# Mutating a minibinder against a Kyrpidia DNA polymerase domain-containing protein

Target, a DNA polymerase domain-containing protein from Kyrpidia: MCTDVEKVWWTGVKTVLPQNLGKVLWPGVFTKGDLLEYLATVGTVMIPHLKDRPVTVIRYPDGIEEEGFFQKHPPPGTPDWVTRVTIGEGEAIVIDRLETLLWLGQLGAIEYHVTFSRFPAVDRPTYLVFDLDPSVEGFAAVCRVALMIRDVLTRLGLPSYPKTSGATGIQVYVPIHGSVTFEQTRPLMRTIAKYCEHRAPELITTERRVRARGNRVYIDYLQHAPNKTLIAPYSPRAVPTAAVSAPLQWEEVERGMAPENWTIATMAKRLQKMGDLFAPVLDPGVDIRPLLQHLDELSSKRSP

Starting binder: MSKFDEMIKKLIKKFKEAKKNGDITLEEYVSKAIKYFIDFADENDDDDDDDDLEEKVLDIILYAYLEF

A model of the two together, with the target as the first chain:
């Protein structure tokens, strides 16, 4: 607990004073102090993935068994040193320093959801993300679909990196150079998802309507949009296990390892052993303009 | 299963047969796929709007690219 550890890591954050560290956020499991200790521990690898990305948080000031609320805009009392950006309808917070991350955690923010682009280039994604949700089946089916998507992406020359959603799914990231827009990338993502569905229609669906999905894994490519967000790497989830959205090795996906392996209690050891498995997602990714141009040229050769 | 999904199954089978011959370029492979789709679309009449048609053409091109 932060109060028993001399609060040395807190004293390094002069603008954030810890309050109510004993408050239970995950009943029987973790407190706000545990959340803040986690965020401080992972901040060095987490914050680069948050930088320049408007954040929407889900706050649970009274714990995950009480109703949480979304916070898209800076709340009253937001300190002047918190970075804000103006996006269409109003201001949004950008987490570019540990103080901001801990300040939000102090307010009970458990889930951190960020955009697919970096401000100010809001219409130009820096990665593609295939968001895989099981309907009712376990994590193994999601892993099988992720591996199929990886194989398709590899054949297209697109490196990919998996992470858990921290709840029930996997998200497959493809880092791309910020030279293309969502309008250019969504058709490609749609077609990749449709191809996978066609190759395995008993396993995969692209149907948005939950009732029509049956037991299939949903590939959500529609989340890939300038006004949408996704759970950030390393973000905790408001689930009983306190699982986090954890970057994975593809080998761990092949083994079908359960998402409960990666929680706010287990990530420190993982980071010491493996580092940030999502570090490649931070660098400029593949320039997909040649791929898009090639596909367009193939289209223009069709004969009436 | 939609008529388009049924067409895709037949198209994949045709791709596998063409691939066995080994004397086709990617461009020829894609051209054959597009023609097969155009013939399908003509036979099934104007069931789709223009936006759906453009998306399906991209589907056909990428499917051919991936199957080649």
């Amino acid at each position: 607990m932060c109060t028993d550890v001399e609060k040395v890591w807190w004293t390094g954050v002069k603008t954030v004073l810890p309050q109510n560290l004993g408050k239970v956020l995950w009943p029987g499991v973790f407190t706000k102090g545990d959340l803040l200790e986690y965020l401080a521990t992972v901040g060095t690898v987490m914050i680069p993935h948050l930088k320049d990305r408007p954040v929407t948080v889900i706050r649970y000031p009274d714990g995950i068994e009480e109703e949480g609320f979304f916070q898209k805009h800076p709340p009253p009392g937001t300190p002047d040193w918190v970075t804000r950006v103006t996006i269409g309808e109003g201001e949004a917070i950008v987490i570019d320093r540990l103080e901001t991350l801990l300040w939000l955690g102090q307010l009970g923010a458990i889930e951190y959801h960020v955009t697919f682009s970096r401000f100010p280039a809001v219409d130009r994604p820096t990665y593609l993300v295939f968001d895989l949700d099981p309907s009712v089946e376990g994590f193994a089916a999601v892993c099988r679909v992720a591996l199929m998507i990886r194989d398709v992406l590899t054949r297209l020359g697109l490196p990919s990196y998996p992470k858990t959603s921290g709840a029930t799914g996997i998200q497959v990231y493809v880092p791309i150079h910020g030279s293309v827009t969502f309008e250019q990338t969504r058709p490609l993502m749609r077609t990749i998802a449709k191809y996978c569905e066609h190759r395995a229609p008993e396993l995969i669906t692209t149907e948005r309507r939950v009732r029509a999905r049956g037991n299939r894994v949903y590939i959500d490519y529609l989340q890939h949009a300038p006004n949408k967000t996704l759970i950030a790497p390393y973000s905790p989830r408001a689930v009983p296990t306190a699982a986090v959205s954890a970057p994975l090795q593809w080998e761990e996906v092949e083994r079908g390892m359960a998402p409960e392996n990666w929680t706010i209690a287990t990530m420190a050891k993982r980071l010491q052993k493996m580092g940030d498995l999502f570090a490649p997602v931070l660098d400029p990714g593949v320039d997909i303009r040649p791929l898009l141009q090639h596909l367009d040229e193939l289209s223009s050769k069709r004969s009436p | 299963m939609s008529k388009f999904d049924e067409m895709i199954k037949k198209l994949i089978k045709k791709f596998k047969e063409a691939k066995k011959n080994g004397d086709i370029t990617l461009e020829e492979y894609v051209s054959k796929a597009i023609k097969y789709f155009i013939d399908f679309a003509d036979e099934n009449d104007d069931d789709d709007d223009d936006d759906d048609l453009e998306e399906k053409v991209l589907d056909i091109i990428l499917y051919a690219y991936l199957e080649f």

All structures and binding changes described here were computer predictions, not measurements.

## 1. Position 57

Arginine in place of the binder's Val57 left the ranking essentially unchanged. Valine on helix 3 had grazed target Ser299 and Arg302, and arginine only brushed Ser299. The parent sequence was kept.

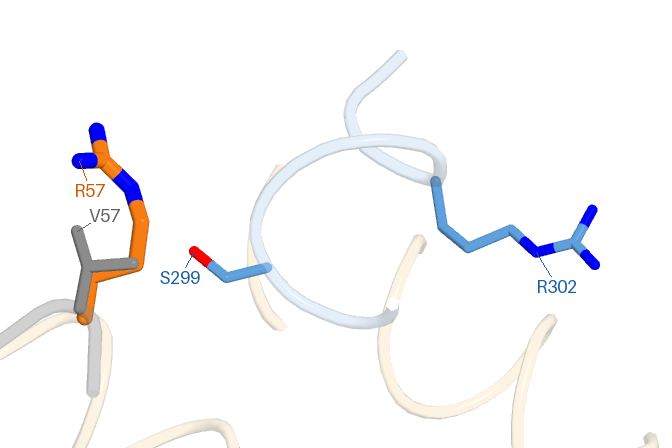
Arginine in place of Val57 near target Ser299 and Arg302, with the old side chain gray, the new one orange and target residues blue. Only one of the repeated predictions is pictured each time, with dashes for its possible hydrogen bonds; the description keeps to bonds found in a majority of the models.

## 2. Positions 8, 55, 58 and 62

With lysine in place of Ile8, threonine of Glu55, methionine of Leu58 and glutamate of Leu62, the variant ranked far lower. It could not be placed reliably. Losing Glu55's salt bridge to target Arg190 may have hurt, as may putting a charge where Leu62 had met target Thr191, Ile192 and Leu295.

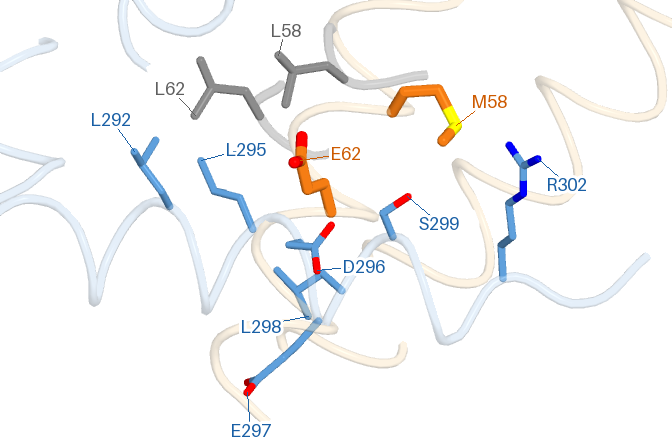
Glutamate at 62 and methionine at 58, overlaid on the parent's pose near target Leu295, Leu298 and Ser299.

## 3. Positions 26 and 62

Lysine in place of Leu26 and methionine in place of Leu62 made no real difference to the ranking, and neither was retained. Position 26 lost its contact with target Leu298. Methionine lay against target Leu156 and Thr191 rather than Thr191, Ile192 and Leu295, suggesting that another flexible hydrophobic residue could serve here.

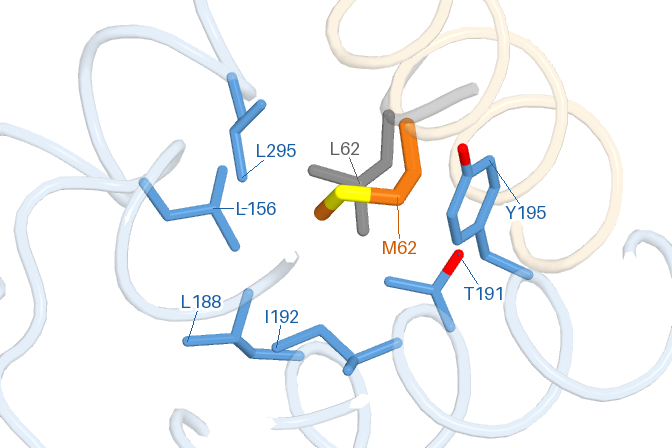
Methionine in place of Leu62 among target Leu156, Thr191, Ile192 and Leu295.

## 4. Positions 9, 12, 26 and 62

A large predicted loss followed histidine in place of Lys9, valine of Ile12, isoleucine of Leu26 and tyrosine of Leu62. No dependable pose emerged. Tyrosine may have been too bulky for leucine's place beside target Ile192, though the other mutations could have contributed.

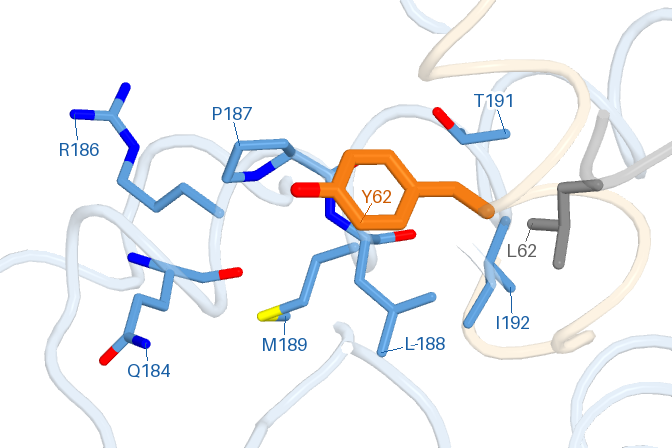
Tyrosine at 62, overlaid on the parent's pose near target Leu188, Thr191 and Ile192.

## 5. Position 55

Arginine in place of Glu55 ranked worse. The glutamate on helix 3 had formed a salt bridge with target Arg190. The new pose was uncertain, but reversing the charge presumably traded attraction for repulsion.

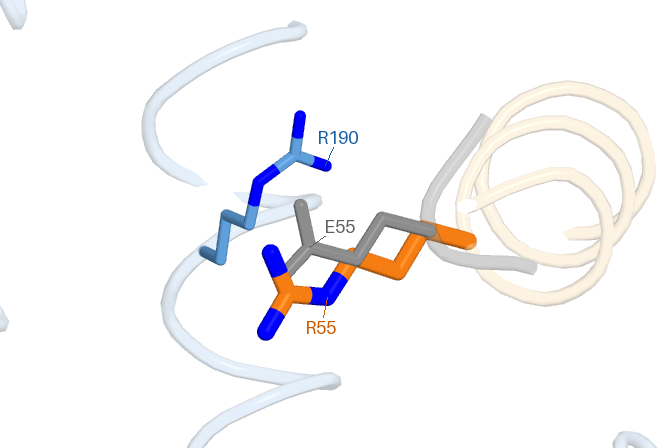
Arginine in place of Glu55 beside target Arg190.

## 6. Positions 9, 34, 58 and 61

Threonine in place of Lys9, asparagine of Ile34, glutamine of Leu58 and phenylalanine of Ile61 ranked far worse, with no trustworthy pose. Ile34 and Leu58, which had touched target Arg302 and Pro187 respectively, became polar, while phenylalanine may have crowded target Leu298 and Ser299. These effects could not be separated.

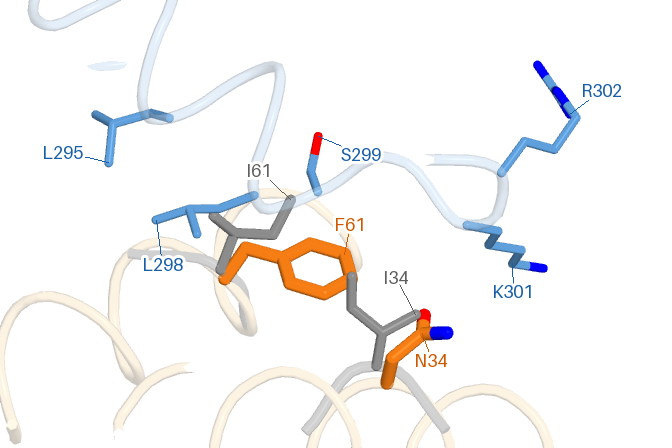
Phenylalanine at 61 and asparagine at 34 near target Leu298, Ser299 and Arg302.

## 7. Positions 5, 27, 67 and 68

The variant with glutamate in place of Asp5, aspartate of Glu27, serine of Glu67 and tryptophan of Phe68 showed a large predicted loss. Its placement was unresolved. One plausible cause was that short, neutral serine could not reproduce Glu67's hydrogen bond to target Tyr195 and salt bridge to Arg199.

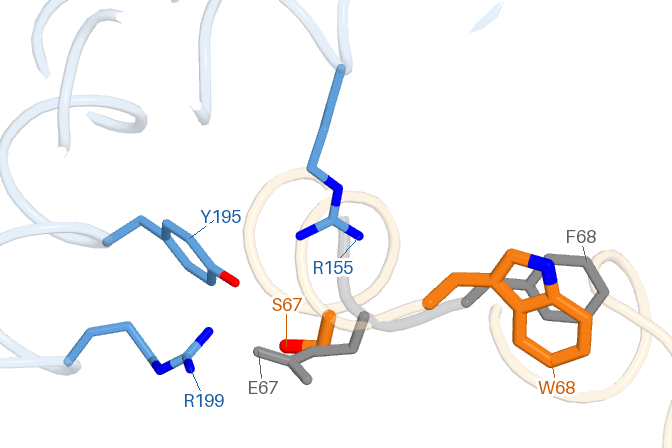
Serine at 67 and tryptophan at 68, overlaid on the parent's pose near target Arg155, Tyr195 and Arg199.

## 8. Positions 8 and 59

Leucine in place of Ile8, together with glutamate in place of Asp59, ranked lower and left the pose in doubt. Asp59 had paired with target Arg190 and hydrogen-bonded to Thr191, an arrangement that a longer acid might not fit. Ile8's contact with target His198 could also have suffered.

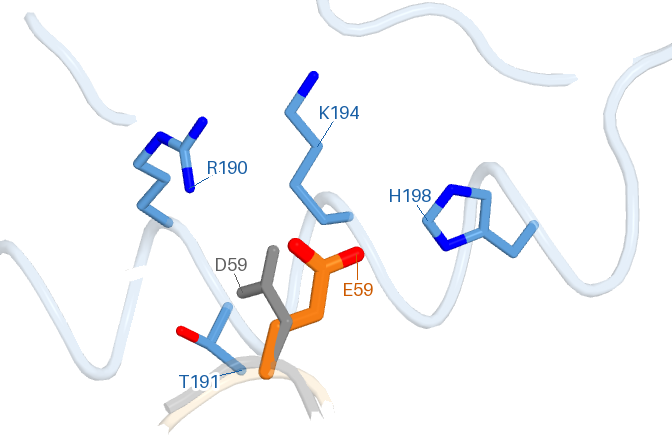
Glutamate in place of Asp59 near target Arg190, Thr191 and Lys194.

## 9. Position 67

On its own, valine in place of Glu67 brought a large predicted loss. No reliable pose was found, but valine's side chain can neither hydrogen-bond to target Tyr195 nor pair with Arg199, so these interactions probably mattered.

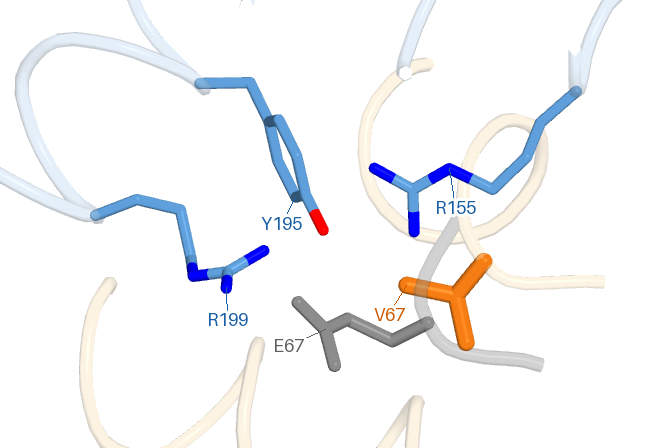
Valine in place of Glu67 near target Tyr195 and Arg199.

## 10. Position 66

Glycine in place of Leu66 ranked far lower and could not be positioned with confidence. Leucine, near the end of helix 3, had nestled against target Val152, Leu156 and Tyr195. Glycine likely left this hydrophobic patch uncovered and may have loosened the helix.

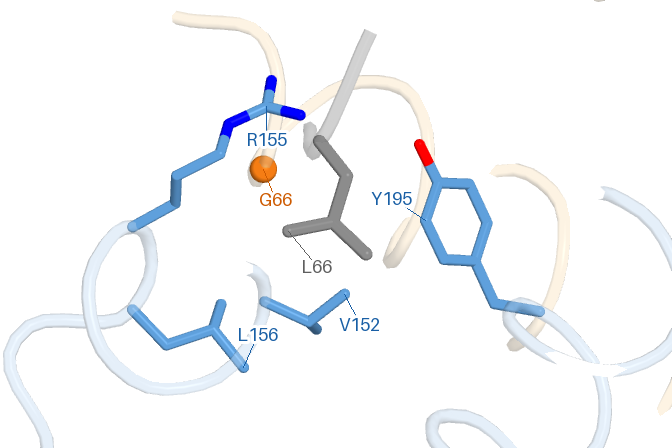
Glycine at 66, overlaid on the parent's pose near target Val152, Leu156 and Tyr195.

## 11. Positions 31, 57, 63 and 65

Alanine in place of Ser31, arginine of Val57, phenylalanine of Tyr63 and leucine of Tyr65 gave a predicted gain, and this variant became the parent sequence.

Arg57 now hydrogen-bonded to target Ser299, although that mutation alone had made no difference earlier. Phe63 lost tyrosine's hydrogen bonds to the target backbone but kept a ring against Lys194, Tyr195 and His198. Leu65 touched only target His294, whereas tyrosine had also reached Leu156 and Leu295. Like serine, Ala31 made no lasting contact. Smaller side chains may have let helix 3 settle better, since binder Leu62 now reached target Leu156, but no single mutation could be credited.

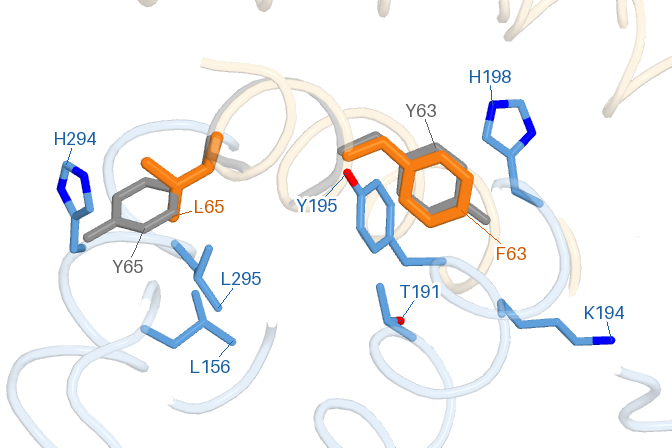
Phenylalanine at 63 and leucine at 65 near target Lys194, Tyr195, His198 and His294.

## 12. Positions 27 and 67

Alanine in place of Glu27 and glutamine in place of Glu67 ranked far worse than the new parent sequence, without a credible pose. Glutamine kept glutamate's shape but lacked the charge to pair with target Arg199, a likely cause. Losing Glu27's contact with target Leu298 may have added to the effect.

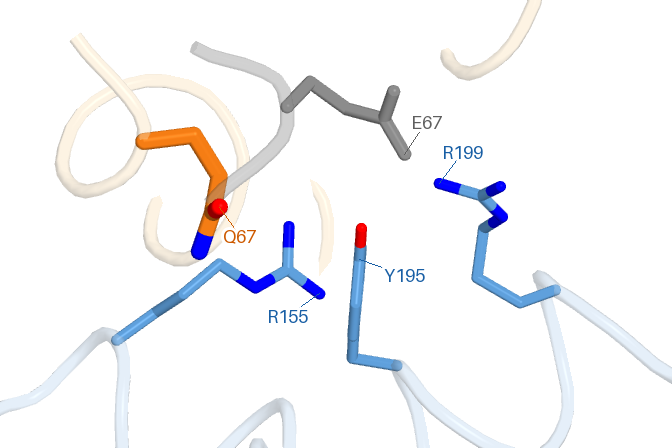
Glutamine at 67, overlaid on the parent's pose near target Tyr195 and Arg199.

## 13. Position 61

Alanine in place of Ile61 ranked higher and was carried forward. It gave up isoleucine's contact with target Leu295 but still touched Leu298 and Ser299, while binder Leu66 gained packing against target Arg155. A small, helix-favoring residue apparently suited this close approach, consistent with the lower rank of the variant containing Phe61.

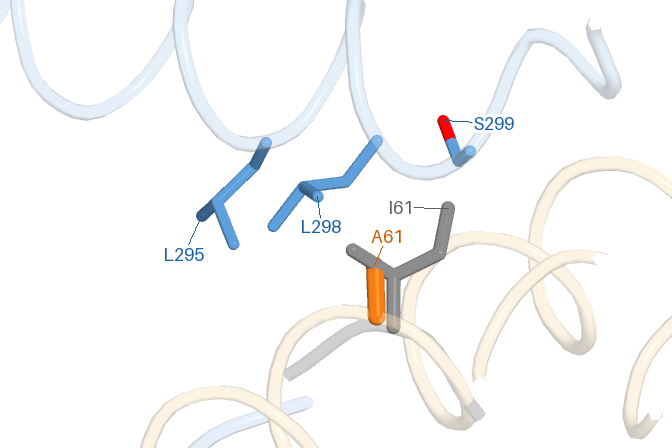
Alanine in place of Ile61 beside target Leu295, Leu298 and Ser299.

## 14. Positions 9 and 32

A predicted gain came with serine in place of Lys9 and phenylalanine in place of Lys32, and both entered the parent sequence. On helix 1, serine hydrogen-bonded to target His198, which lysine had only skimmed. Position 32 on helix 2 had no persistent target contact before or after. The new bond was a plausible explanation, but neither mutation was tested alone.

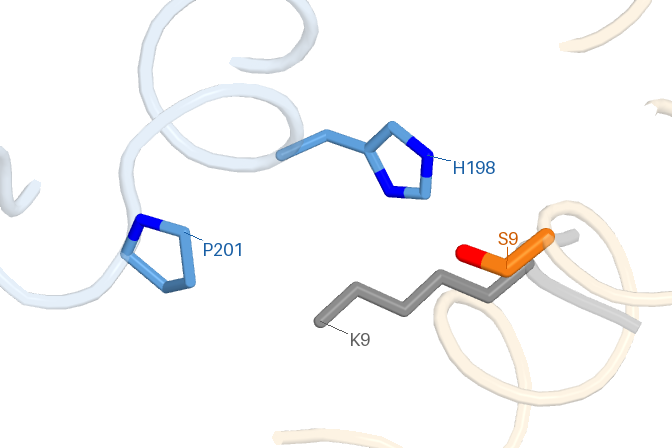
Serine in place of Lys9 near target His198 and Pro201.

## 15. Positions 10, 27, 58 and 62

With isoleucine in place of Lys10, lysine of Glu27, phenylalanine of Leu58 and glycine of Leu62, the variant ranked much lower. Position 10 stayed off the interface, Lys27 only grazed target Leu298, and Phe58 kept leucine's partners. Glycine lost Leu62's packing against target Leu156 and Ile192 and scarcely reached Thr191 and Leu295, probably leaving a cavity. Binder Asp5 and Ser9 also lost their hydrogen bonds to target His198.

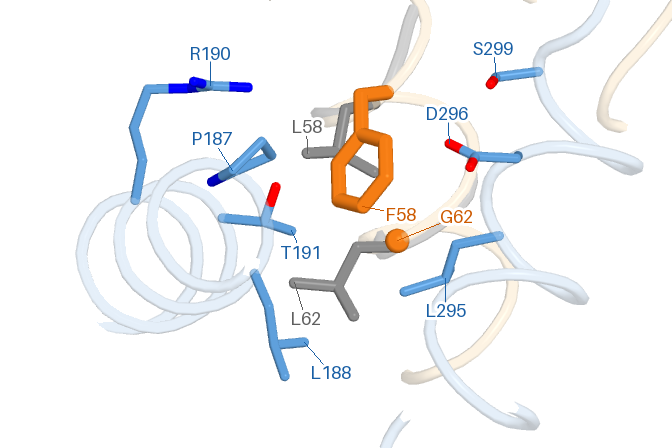
Phenylalanine at 58 and glycine at 62 near target Pro187, Thr191 and Leu295.

## 16. Position 59

Methionine in place of Asp59 caused a large predicted loss. It rested against target Thr191 and Lys194, but the salt bridge to Arg190 and hydrogen bond to Thr191 disappeared, as did helix 1's hydrogen bonds to target His198. Nonpolar packing seemed a poor substitute for the short acid.

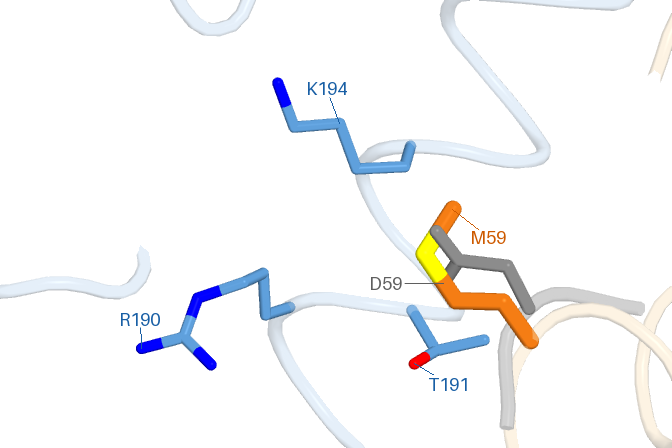
Methionine in place of Asp59 near target Arg190, Thr191 and Lys194.

## 17. Position 30

Alanine in place of Val30 ranked far worse. This helix 2 position still touched target Leu298, so its own contacts did not explain the drop. Binder Glu27 lost contact with Leu298, and Asp5 and Ser9 lost their bonds to target His198, hinting that valine had helped hold the helices in position.

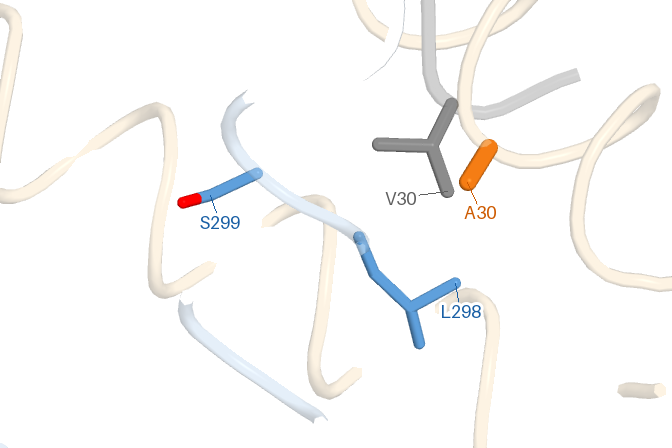
Alanine in place of Val30 near target Leu298 and Ser299.

## The resulting design

The best design came from variant 14: MSKFDEMISKLIKKFKEAKKNGDITLEEYVAFAIKYFIDFADENDDDDDDDDLEEKRLDIALFALLEF

It carried Ser9, Ala31, Phe32, Arg57, Ala61, Phe63 and Leu65, ranked far higher than the start and had a confidently predicted interface.

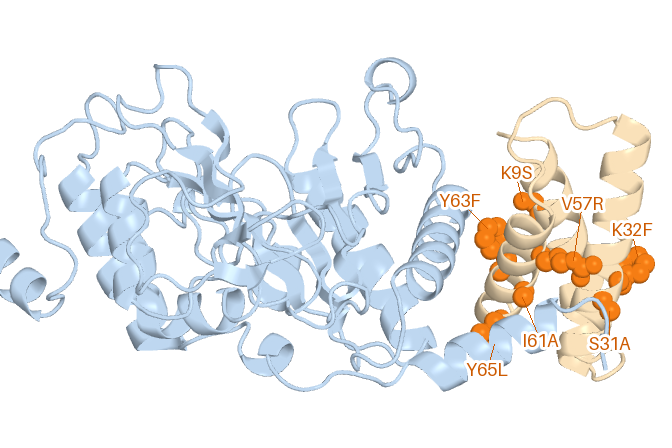
The final complex, with the target pale blue, the binder pale orange and side chains differing from the start as orange spheres.

The predictions favored a binder whose helix 3 laid hydrophobic side chains along the target's helices: Leu58 on target Pro187, Leu62 among Leu156, Thr191, Ile192 and Leu295, and Leu66 against Val152, Leu156 and Tyr195. Acids flanked this strip, with binder Glu55 and Asp59 facing target Arg190, and Glu67 facing Tyr195 and Arg199.

Near target Leu298, the predictions preferred a small alanine at binder position 61 but valine over alanine at 30. Phe63, Leu65, Arg57 and Ser9 were supported only in combinations. The changes to avoid were neutralizing or reversing the three acids and stripping the side chain from Leu66. Charged, aromatic or glycine replacements for Leu62 also looked unfavorable, though each was tested only alongside other mutations.